The starting design is a 124-residue nanobody modelled against the bacterial medium/long-chain acyl-CoA thioesterase YigI, where it lies across several β-strands and their adjoining loops.

Target sequence: MRQQEPGHKSQTDIDTRLEIVREVHGRLPFNQFLGLKVEHLRTDSAAYSFSMKDVLLGNSTRRMLHGGVISAVLDAIGGIAATASAMERLHDADREEIVRRIARMGTIDMRVDYLRPGSGERFLATATMLRTGSKVAVARMELKNEEGLLIAVGMGAFLIG

Starting nanobody: QVQLQESGGGLVQAGGSLRLSCTVSGRTDSSDSMGWFRQAAGKGREFVAAMRWSTGKTYHTDSVKGRFTISKDSAKNTMYLQMNSLKPEDTAVYYCAHLSFLTPSNGEYYVDNWGQGTQVTVSS

Backbone model:
Amino acid sequence: MRQQEPGHKSQTDIDTRLEIVREVHGRLPFNQFLGLKVEHLRTDSAAYSFSMKDVLLGNSTRRMLHGGVISAVLDAIGGIAATASAMERLHDADREEIVRRIARMGTIDMRVDYLRPGSGERFLATATMLRTGSKVAVARMELKNEEGLLIAVGMGAFLIG
Amino acid sequence: QVQLQESGGGLVQAGGSLRLSCTVSGRTDSSDSMGWFRQAAGKGREFVAAMRWSTGKTYHTDSVKGRFTISKDSAKNTMYLQMNSLKPEDTAVYYCAHLSFLTPSNGEYYVDNWGQGTQVTVSS
């Protein structure tokens, strides 16, 4: 019977790995500034919600989200979805390895189409994974308000490996 | 953390009325919603009614429309469900819920906290 050596990496299950992703992204100061709340996080999709705040306005008279805020939210939801999708393959990684890998992930590029003004009081950003390769993940992202108005769509490529 | 406590359940005859109450604390989001769900024996939990807290705009499932009214008292941080013209099929455990997101037009919602539930029994 073989005893476990000091420093041996322990295996994590997928739910544990996704909880680590949620924790790491939840501590990001910019995501906290935006007020992002994870509504769901799966290996093939994710959702954030957040509320209108005065500091997010790009048009104070008409009370509309800044276009840069829209882009930042799409980047954030695409990023966490891509990160979550990468967890599917990390069967042998322990918590510290997962955290180190998340720190090296990032946006390669994205395209945003601004379809309607960013009006409303509550917003839902969603991402659906189109492909998760070994190094690059591709996601489609959407932003809607609480009335179902489609404000913006995006496509993003994310470094994951 | 949002905390929810229901009250007002009980036994009532068909055609009768009941009012459920839910006190809520710890809300930090001004654009959230509150709702009522119910679970009959052997069935899944189903949406009954919801209200966007800031605006008071309400939504009801078709089977209770016209019979149930959701309302609030903001000063008491309390949501109500007035249930009139009760039918035996309304028998269920009723749950107060905090909804972090709600889009009634497509049935999309996210519940982030549940109450403990209160039994409503409607006898023939």
């Amino acid at each position: 019977m073989r005893q476990q050596e000091p420093g041996h990496k322990s295996q994590t299950d997928i739910d544990t790995r996704l909880e680590i992703v949620r924790e790491v992204h939840g501590r990001l100061p910019f995501n906290q500034f935006l007020g992002l709340k994870v509504e769901h996080l799966r290996t093939d999709s994710a959702a954030y919600s957040f509320s209108m705040k005065d500091v997010l306005l790009g048009n104070s008279t008409r009370r509309m989200l800044h276009g840069g805020v829209i882009s930042a939210v799409l980047d954030a939801i695409g990023g966490i979805a891509a990160t979550a999708s990468a967890m599917e393959r990390l069967h042998d990684a322990d918590r510290e390895e997962i955290v180190r890998r998340i720190a090296r992930m990032g946006t390669i590029d994205m395209r945003v189409d601004y379809l309607r003004p960013g009006s409303g009081e509550r917003f839902l950003a969603t991402a659906t994974m189109l492909r998760t390769g070994s190094k690059v993940a591709v996601a489609r992202m959407e932003l809607k308000n609480e009335e179902g108005l489609l404000i913006a769509v995006g496509m993003g490529a994310f470094l994951i490996g | 953390q949002v905390q929810l406590q229901e009250s007002g359940g009980g036994l009532v005859q068909a055609g009768g009325s009941l009012r459920l109450s839910c006190t809520v604390s710890g809300r930090t989001d001004s654009s959230d919603s509150m709702g009522w769900f119910r679970q009959a024996a052997g069935k899944g939990r189903e949406f009954v009614a919801a209200m966007r807290w800031s605006t008071g705009k309400t939504y009801h499932t078709d089977s209770v429309k016209g019979r149930f009214t959701i309302s609030k008292d903001s000063a008491k941080n309390t949501m109500y469900l007035q249930m009139n013209s009760l039918k035996p099929e309304d028998t269920a455990v009723y749950y107060c819920a905090h909804l972090s997101f709600l889009t009634p037009s497509n049935g999309e919602y996210y519940v982030d906290n549940w109450g403990q539930g209160t039994q409503v029994t409607v006898s023939s």

Every verdict on binding, like every structure, comes from computation rather than measurement. Residues are numbered sequentially along each chain, not by an antibody scheme.

In the binder's CDR1, D29 and S31 meet target S51 and R122. In CDR2, R52 and K57 face the target's acidic loop at E146 and E147. CDR3 reaches from that loop to target K37 and E39, placing its F101 against the strand in between. Each candidate is made from the best design so far, the incumbent, and compared with it.

The first candidate is D29K+S100G+T103N. Binder D29 forms a salt bridge with target R122, S100 hydrogen-bonds to target E39 and R122, and T103 rests on the acidic loop. Bearing these mutations, the binder is predicted to bind far less strongly. No reliable pose emerges, so the cause is uncertain, although a lysine facing an arginine and the loss of the serine hydroxyl are both plausible costs.

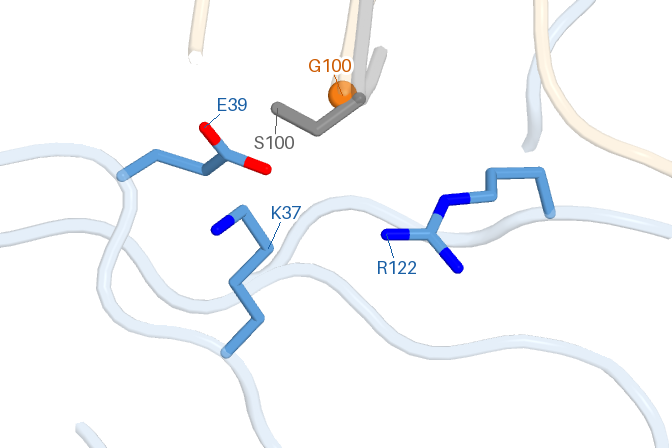
S100G is laid onto the earlier pose beside target K37, E39 and R122, with the old side chain gray, the new one orange and target residues blue. In every panel, a dashed line is a polar contact in that particular model; the text counts only contacts that most of the models share.

S31G removes a side chain from a residue that hydrogen-bonds to target S51 and lies against E121 and R122. The modelled grip on the target tightens, and the candidate becomes the incumbent. Glycine only grazes the target, but binder S30 gains a backbone hydrogen bond to target S51, while binder D29 trades its bond to that serine for packing against target R122. Glycine may let CDR1 settle more favorably.

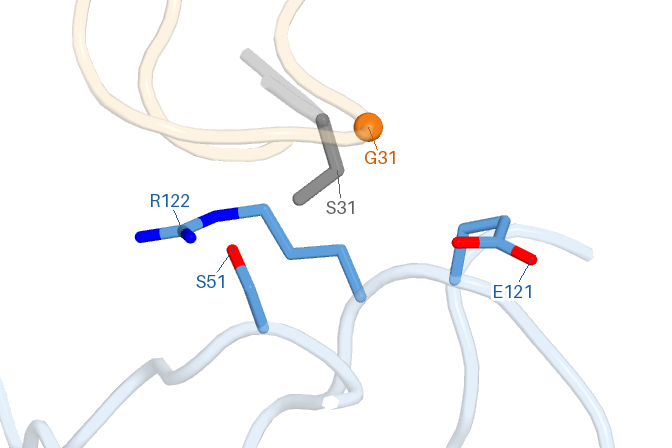
S31G is shown with target S51, E121 and R122.

L102F alters a CDR3 leucine in marginal contact with target E146. With it applied, binding is expected to stay about the same, and the incumbent is kept. Although neighboring T103 gains contacts with the acidic loop, the phenylalanine remains as peripheral as the leucine, which probably leaves its ring little to contribute.

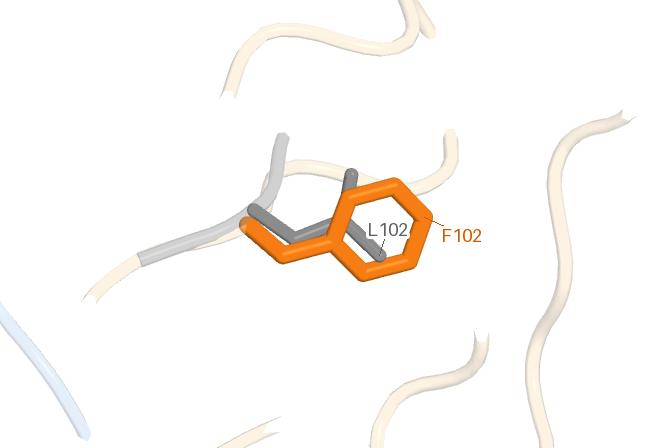
L102F is shown with no target residue near enough to be drawn.

L102F+P104F repeats that mutation and also replaces a proline that brushes target E146. The variant shows improved predicted binding, and both mutations are carried forward. Binder F104 makes a main-chain hydrogen bond with the backbone of target E146, and binder F101 now also reaches target S49. Since L102F alone changed little, P104F is the likely source, at least in this pairing. Proline lacks an amide hydrogen and restricts the backbone, so its removal may matter more than the added ring.

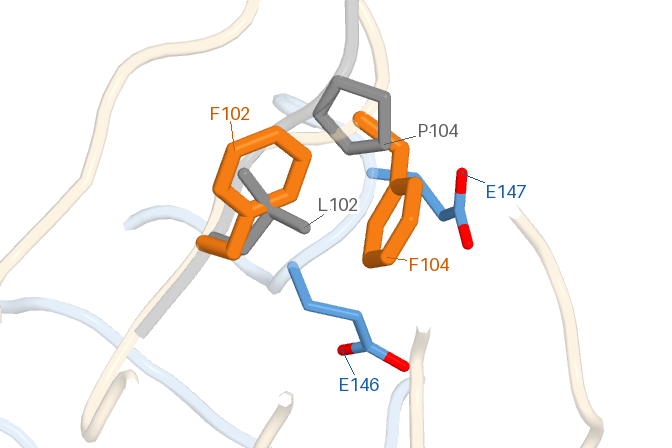
P104F and L102F are shown with target E146 and E147.

In D32Y+F101M+S105R, the original D32 skims target R122, F101 lies against target S49, R122 to L124, N145 and E146, and S105 hydrogen-bonds to the backbone of target E147. So mutated, the binder is computed to bind less strongly. Y32 finds no lasting partner, M101 lets go of target S49 and N145, and R105 loses the serine's hydrogen bond. Any of these could contribute.

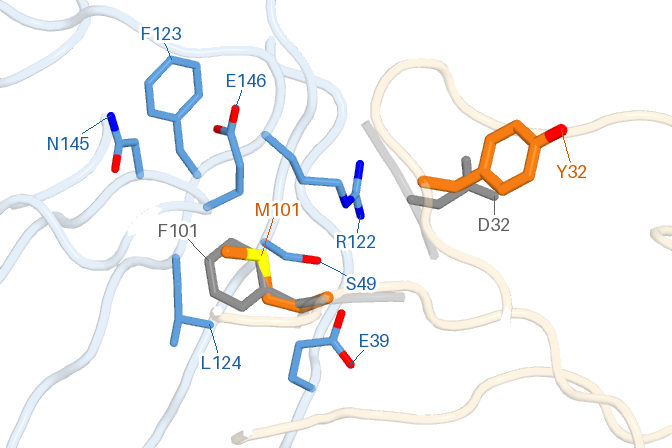
F101M and D32Y are shown with target residues including S49, R122, L124 and E146.

D32Y+T103I changes the same aspartate near target R122, along with a threonine lightly touching target E146 to G148. The predicted grip loosens. The isoleucine only skirts the acidic loop, the tyrosine again makes no stable contact, and binder D29 loses its packing and salt bridge with target R122. That indirect loss may explain the result, though it cannot be assigned to either mutation.

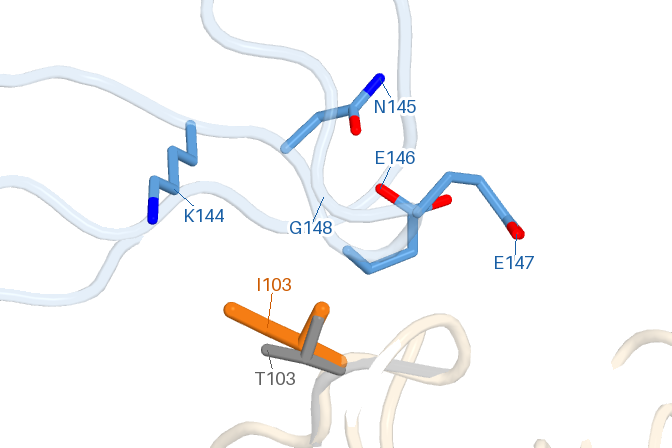
T103I is shown beside target K144 to G148.

D29S+F101M+V111I replaces the aspartate paired with target R122, the central phenylalanine on target R122 to L124, and a valine with no persistent target contact. With these applied, predicted binding is reduced. M101 keeps most of the ring's contacts and I111 stays uninvolved, but S29 merely brushes target S51. The missing salt bridge is the most evident suspect.

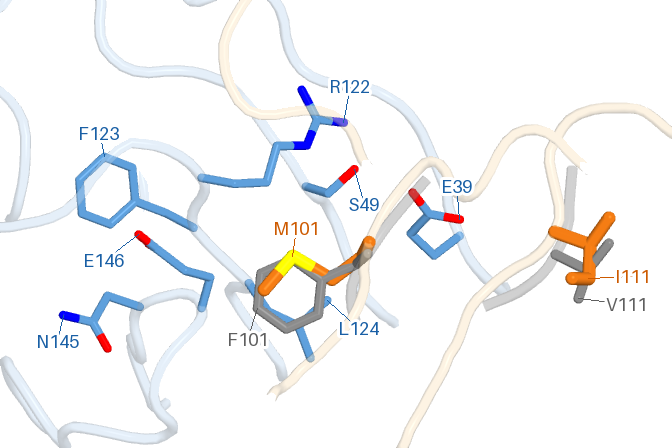
F101M and V111I are shown with target residues including S49, R122, F123 and L124.

D32Y+S105R combines mutations of the aspartate that skims target R122 and the serine bonded to the backbone of target E147. This variant shows reduced binding in the model. Neither new side chain engages firmly. Binder R52 and T103 gain hydrogen bonds to the acidic loop's backbone, but target E146 loses both its salt bridge with binder R52 and its main-chain bond with binder F104. The rearrangement appears to cost more than it returns.

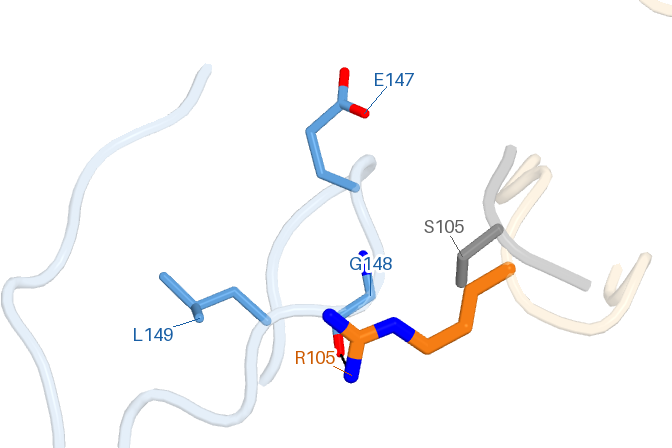
S105R is shown with target E147, G148 and L149.

T55D+F101M+T103I alters a CDR2 threonine without a regular target partner, the phenylalanine on target R122 to L124, and the threonine bordering the acidic loop. Bearing these mutations, the binder is predicted to bind more strongly, and all three pass into the new incumbent. D55 makes no lasting contact, M101 retains the ring's partners except target N145, and I103 lies loosely along target L124 and K144 to G148. Binder Y110 exchanges its hydrogen bond to target H40 for packing against target A47. Because F101M and T103I each appeared in weaker candidates, they may fit best together, although a contribution from T55D cannot be excluded.

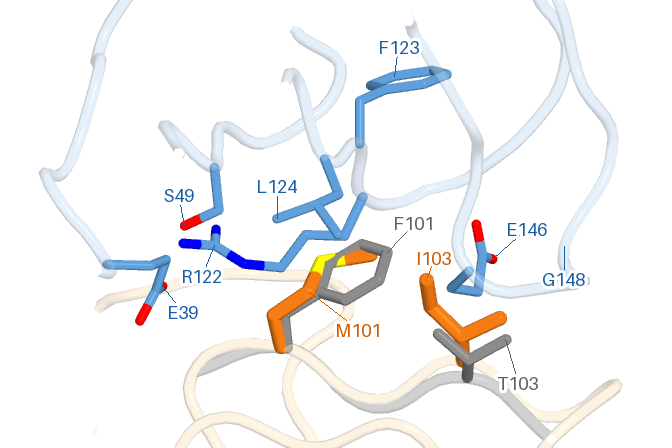
F101M and T103I are shown with target residues including S49, R122, L124, E146 and G148.

D32Y+S105R+V111I revisits the aspartate near target R122, the serine bonded to target E147 and the uninvolved valine. The computed grip neither tightens nor loosens appreciably, so the incumbent stands. Here Y32 rests against target R122, and R105 lies on target G148 and bonds to its backbone. Losses in CDR1, including the hydrogen bonds from binder S30 to target S51, may offset these gains.

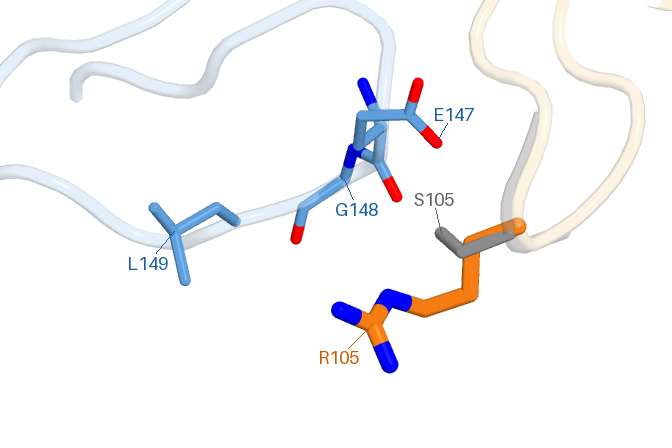
S105R appears beside target E147, G148 and L149.

S54G+I103A trims a CDR2 serine that hydrogen-bonds to target E121 and the isoleucine lying along the acidic loop. With both applied, binding is expected to be greatly reduced. The binder cannot be placed with confidence, so its new contacts are unknown. Loss of the hydroxyl, loss of nonpolar bulk or greater loop flexibility could each be responsible.

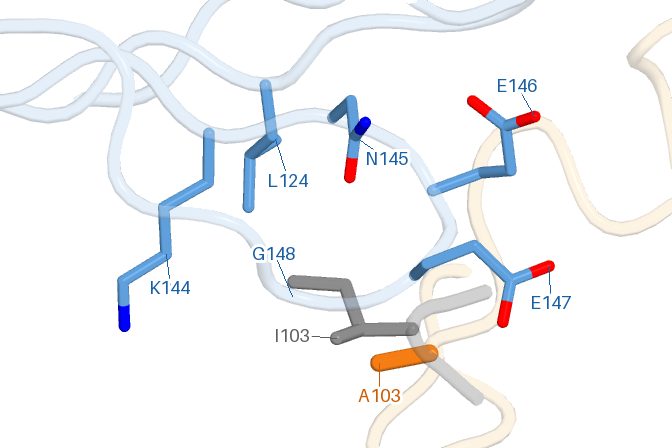
I103A is shown with target L124 and K144 to G148.

S105R alone replaces the serine bonded to the backbone of target E147. The variant shows essentially unchanged predicted binding and is not retained. Arginine instead lies against target G148 and bonds to its backbone, apparently an even exchange. It made no such bond in the earlier, weaker candidates, which suggests that this compensation depends on the surrounding loop.

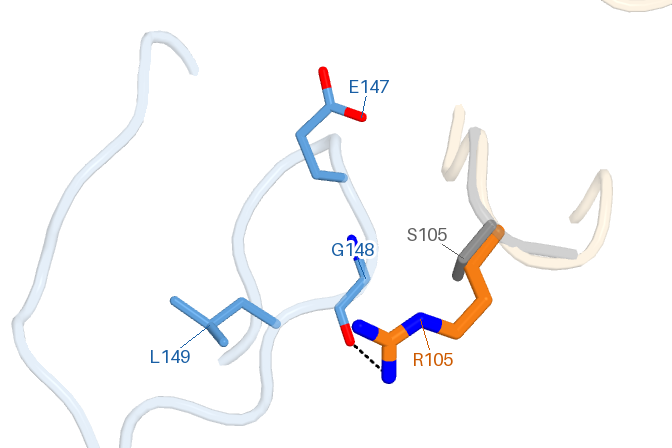
The single mutation S105R is shown with target E147, G148 and L149.

S105R+D112N adds to that exchange the mutation of an aspartate that lies against target K37 and forms a salt bridge with it. Bearing the pair, the binder is predicted to bind far less strongly. R105 sits as it did alone, whereas N112 scarcely reaches target K37, and some CDR1 contacts shift. Since S105R by itself was neutral, the loss points to D112N, most likely because an uncharged amide cannot replace the carboxylate opposite lysine.

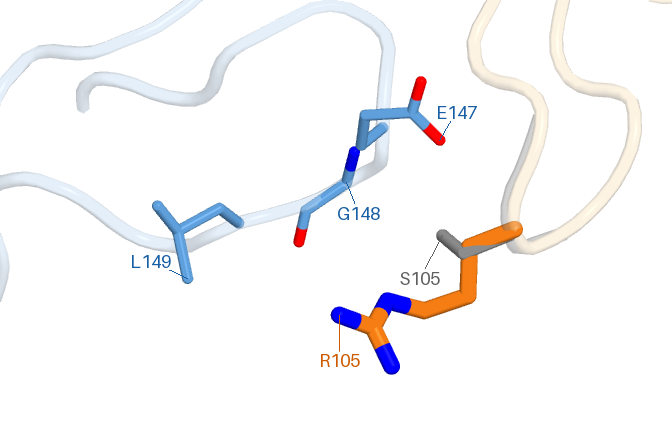
S105R, from the S105R+D112N candidate, is shown with target E147, G148 and L149.

S105F puts an aromatic ring in place of the same serine, bonded to target E147. The modelled grip loosens. Phenylalanine only grazes target E147 and G148, and binder Y110 loses its packing against target A47. Unlike serine or arginine, this side chain cannot hydrogen-bond to the loop's backbone, which plausibly accounts for the difference.

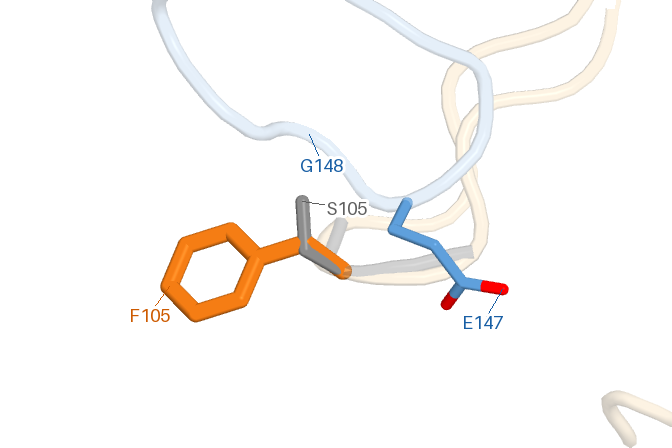
S105F is shown with target E147 and G148.

M101F restores the original residue where methionine contacts target S49, R122 to L124 and E146. With it applied, predicted binding is sharply reduced. The ring keeps those partners and adds target N145, while binder Y110 leaves target A47 and regains its bond to target H40. These contacts do not explain so large a loss. The reversal does show that methionine matters in this background, perhaps because its flexible chain fits alongside binder I103 better than a rigid ring.

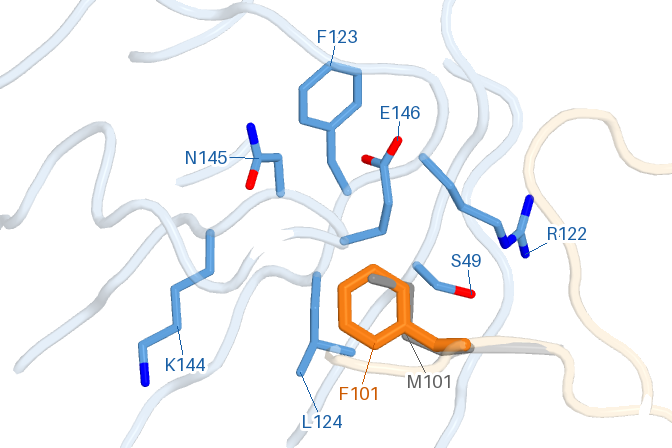
M101F is shown with target S49, R122 to L124 and K144 to E146.

The best design overall is therefore S31G+T55D+F101M+L102F+T103I+P104F. Its interface is modelled with confidence, and it is predicted to bind far more strongly than the starting nanobody.

Final sequence: QVQLQESGGGLVQAGGSLRLSCTVSGRTDSGDSMGWFRQAAGKGREFVAAMRWSDGKTYHTDSVKGRFTISKDSAKNTMYLQMNSLKPEDTAVYYCAHLSMFIFSNGEYYVDNWGQGTQVTVSS

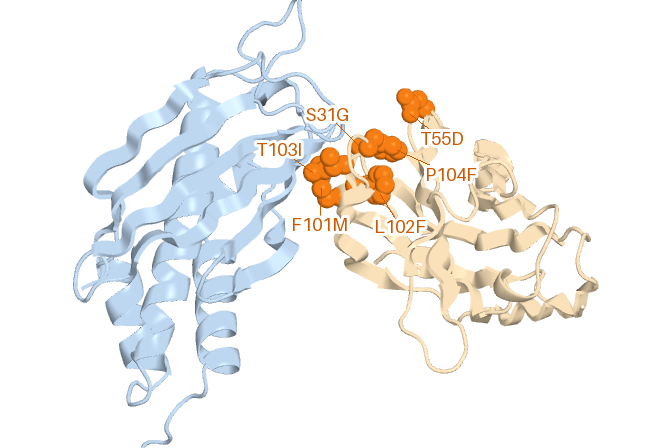
The whole final complex is shown with the target pale blue, the binder pale orange and the side chains that differ from the start as orange spheres.

Against this target, the predictions favor a nonpolar center surrounded by complementary charges. The binder's acidic D29 and D112 pair with target R122 and K37, respectively, and its basic R52 and K57 meet the acidic loop; of these, D112 has the most direct support. At the center, they favor flexible M101 in the company of I103 and D55, with aromatic Y110 lying on target E39, A47 and L124. Small polar residues at binder positions 30, 54, 100 and 105 supply hydrogen bonds, although arginine can serve at 105. Glycine is preferred at 31, as is a residue at 104 whose backbone can bond to target E146. The predictions disfavor neutralizing D112, placing phenylalanine at 105 or returning it to 101 in the final loop. On the less certain evidence of combined mutations, they also argue against removing the charge at 29 or trimming the side chains at 54, 100 and 103.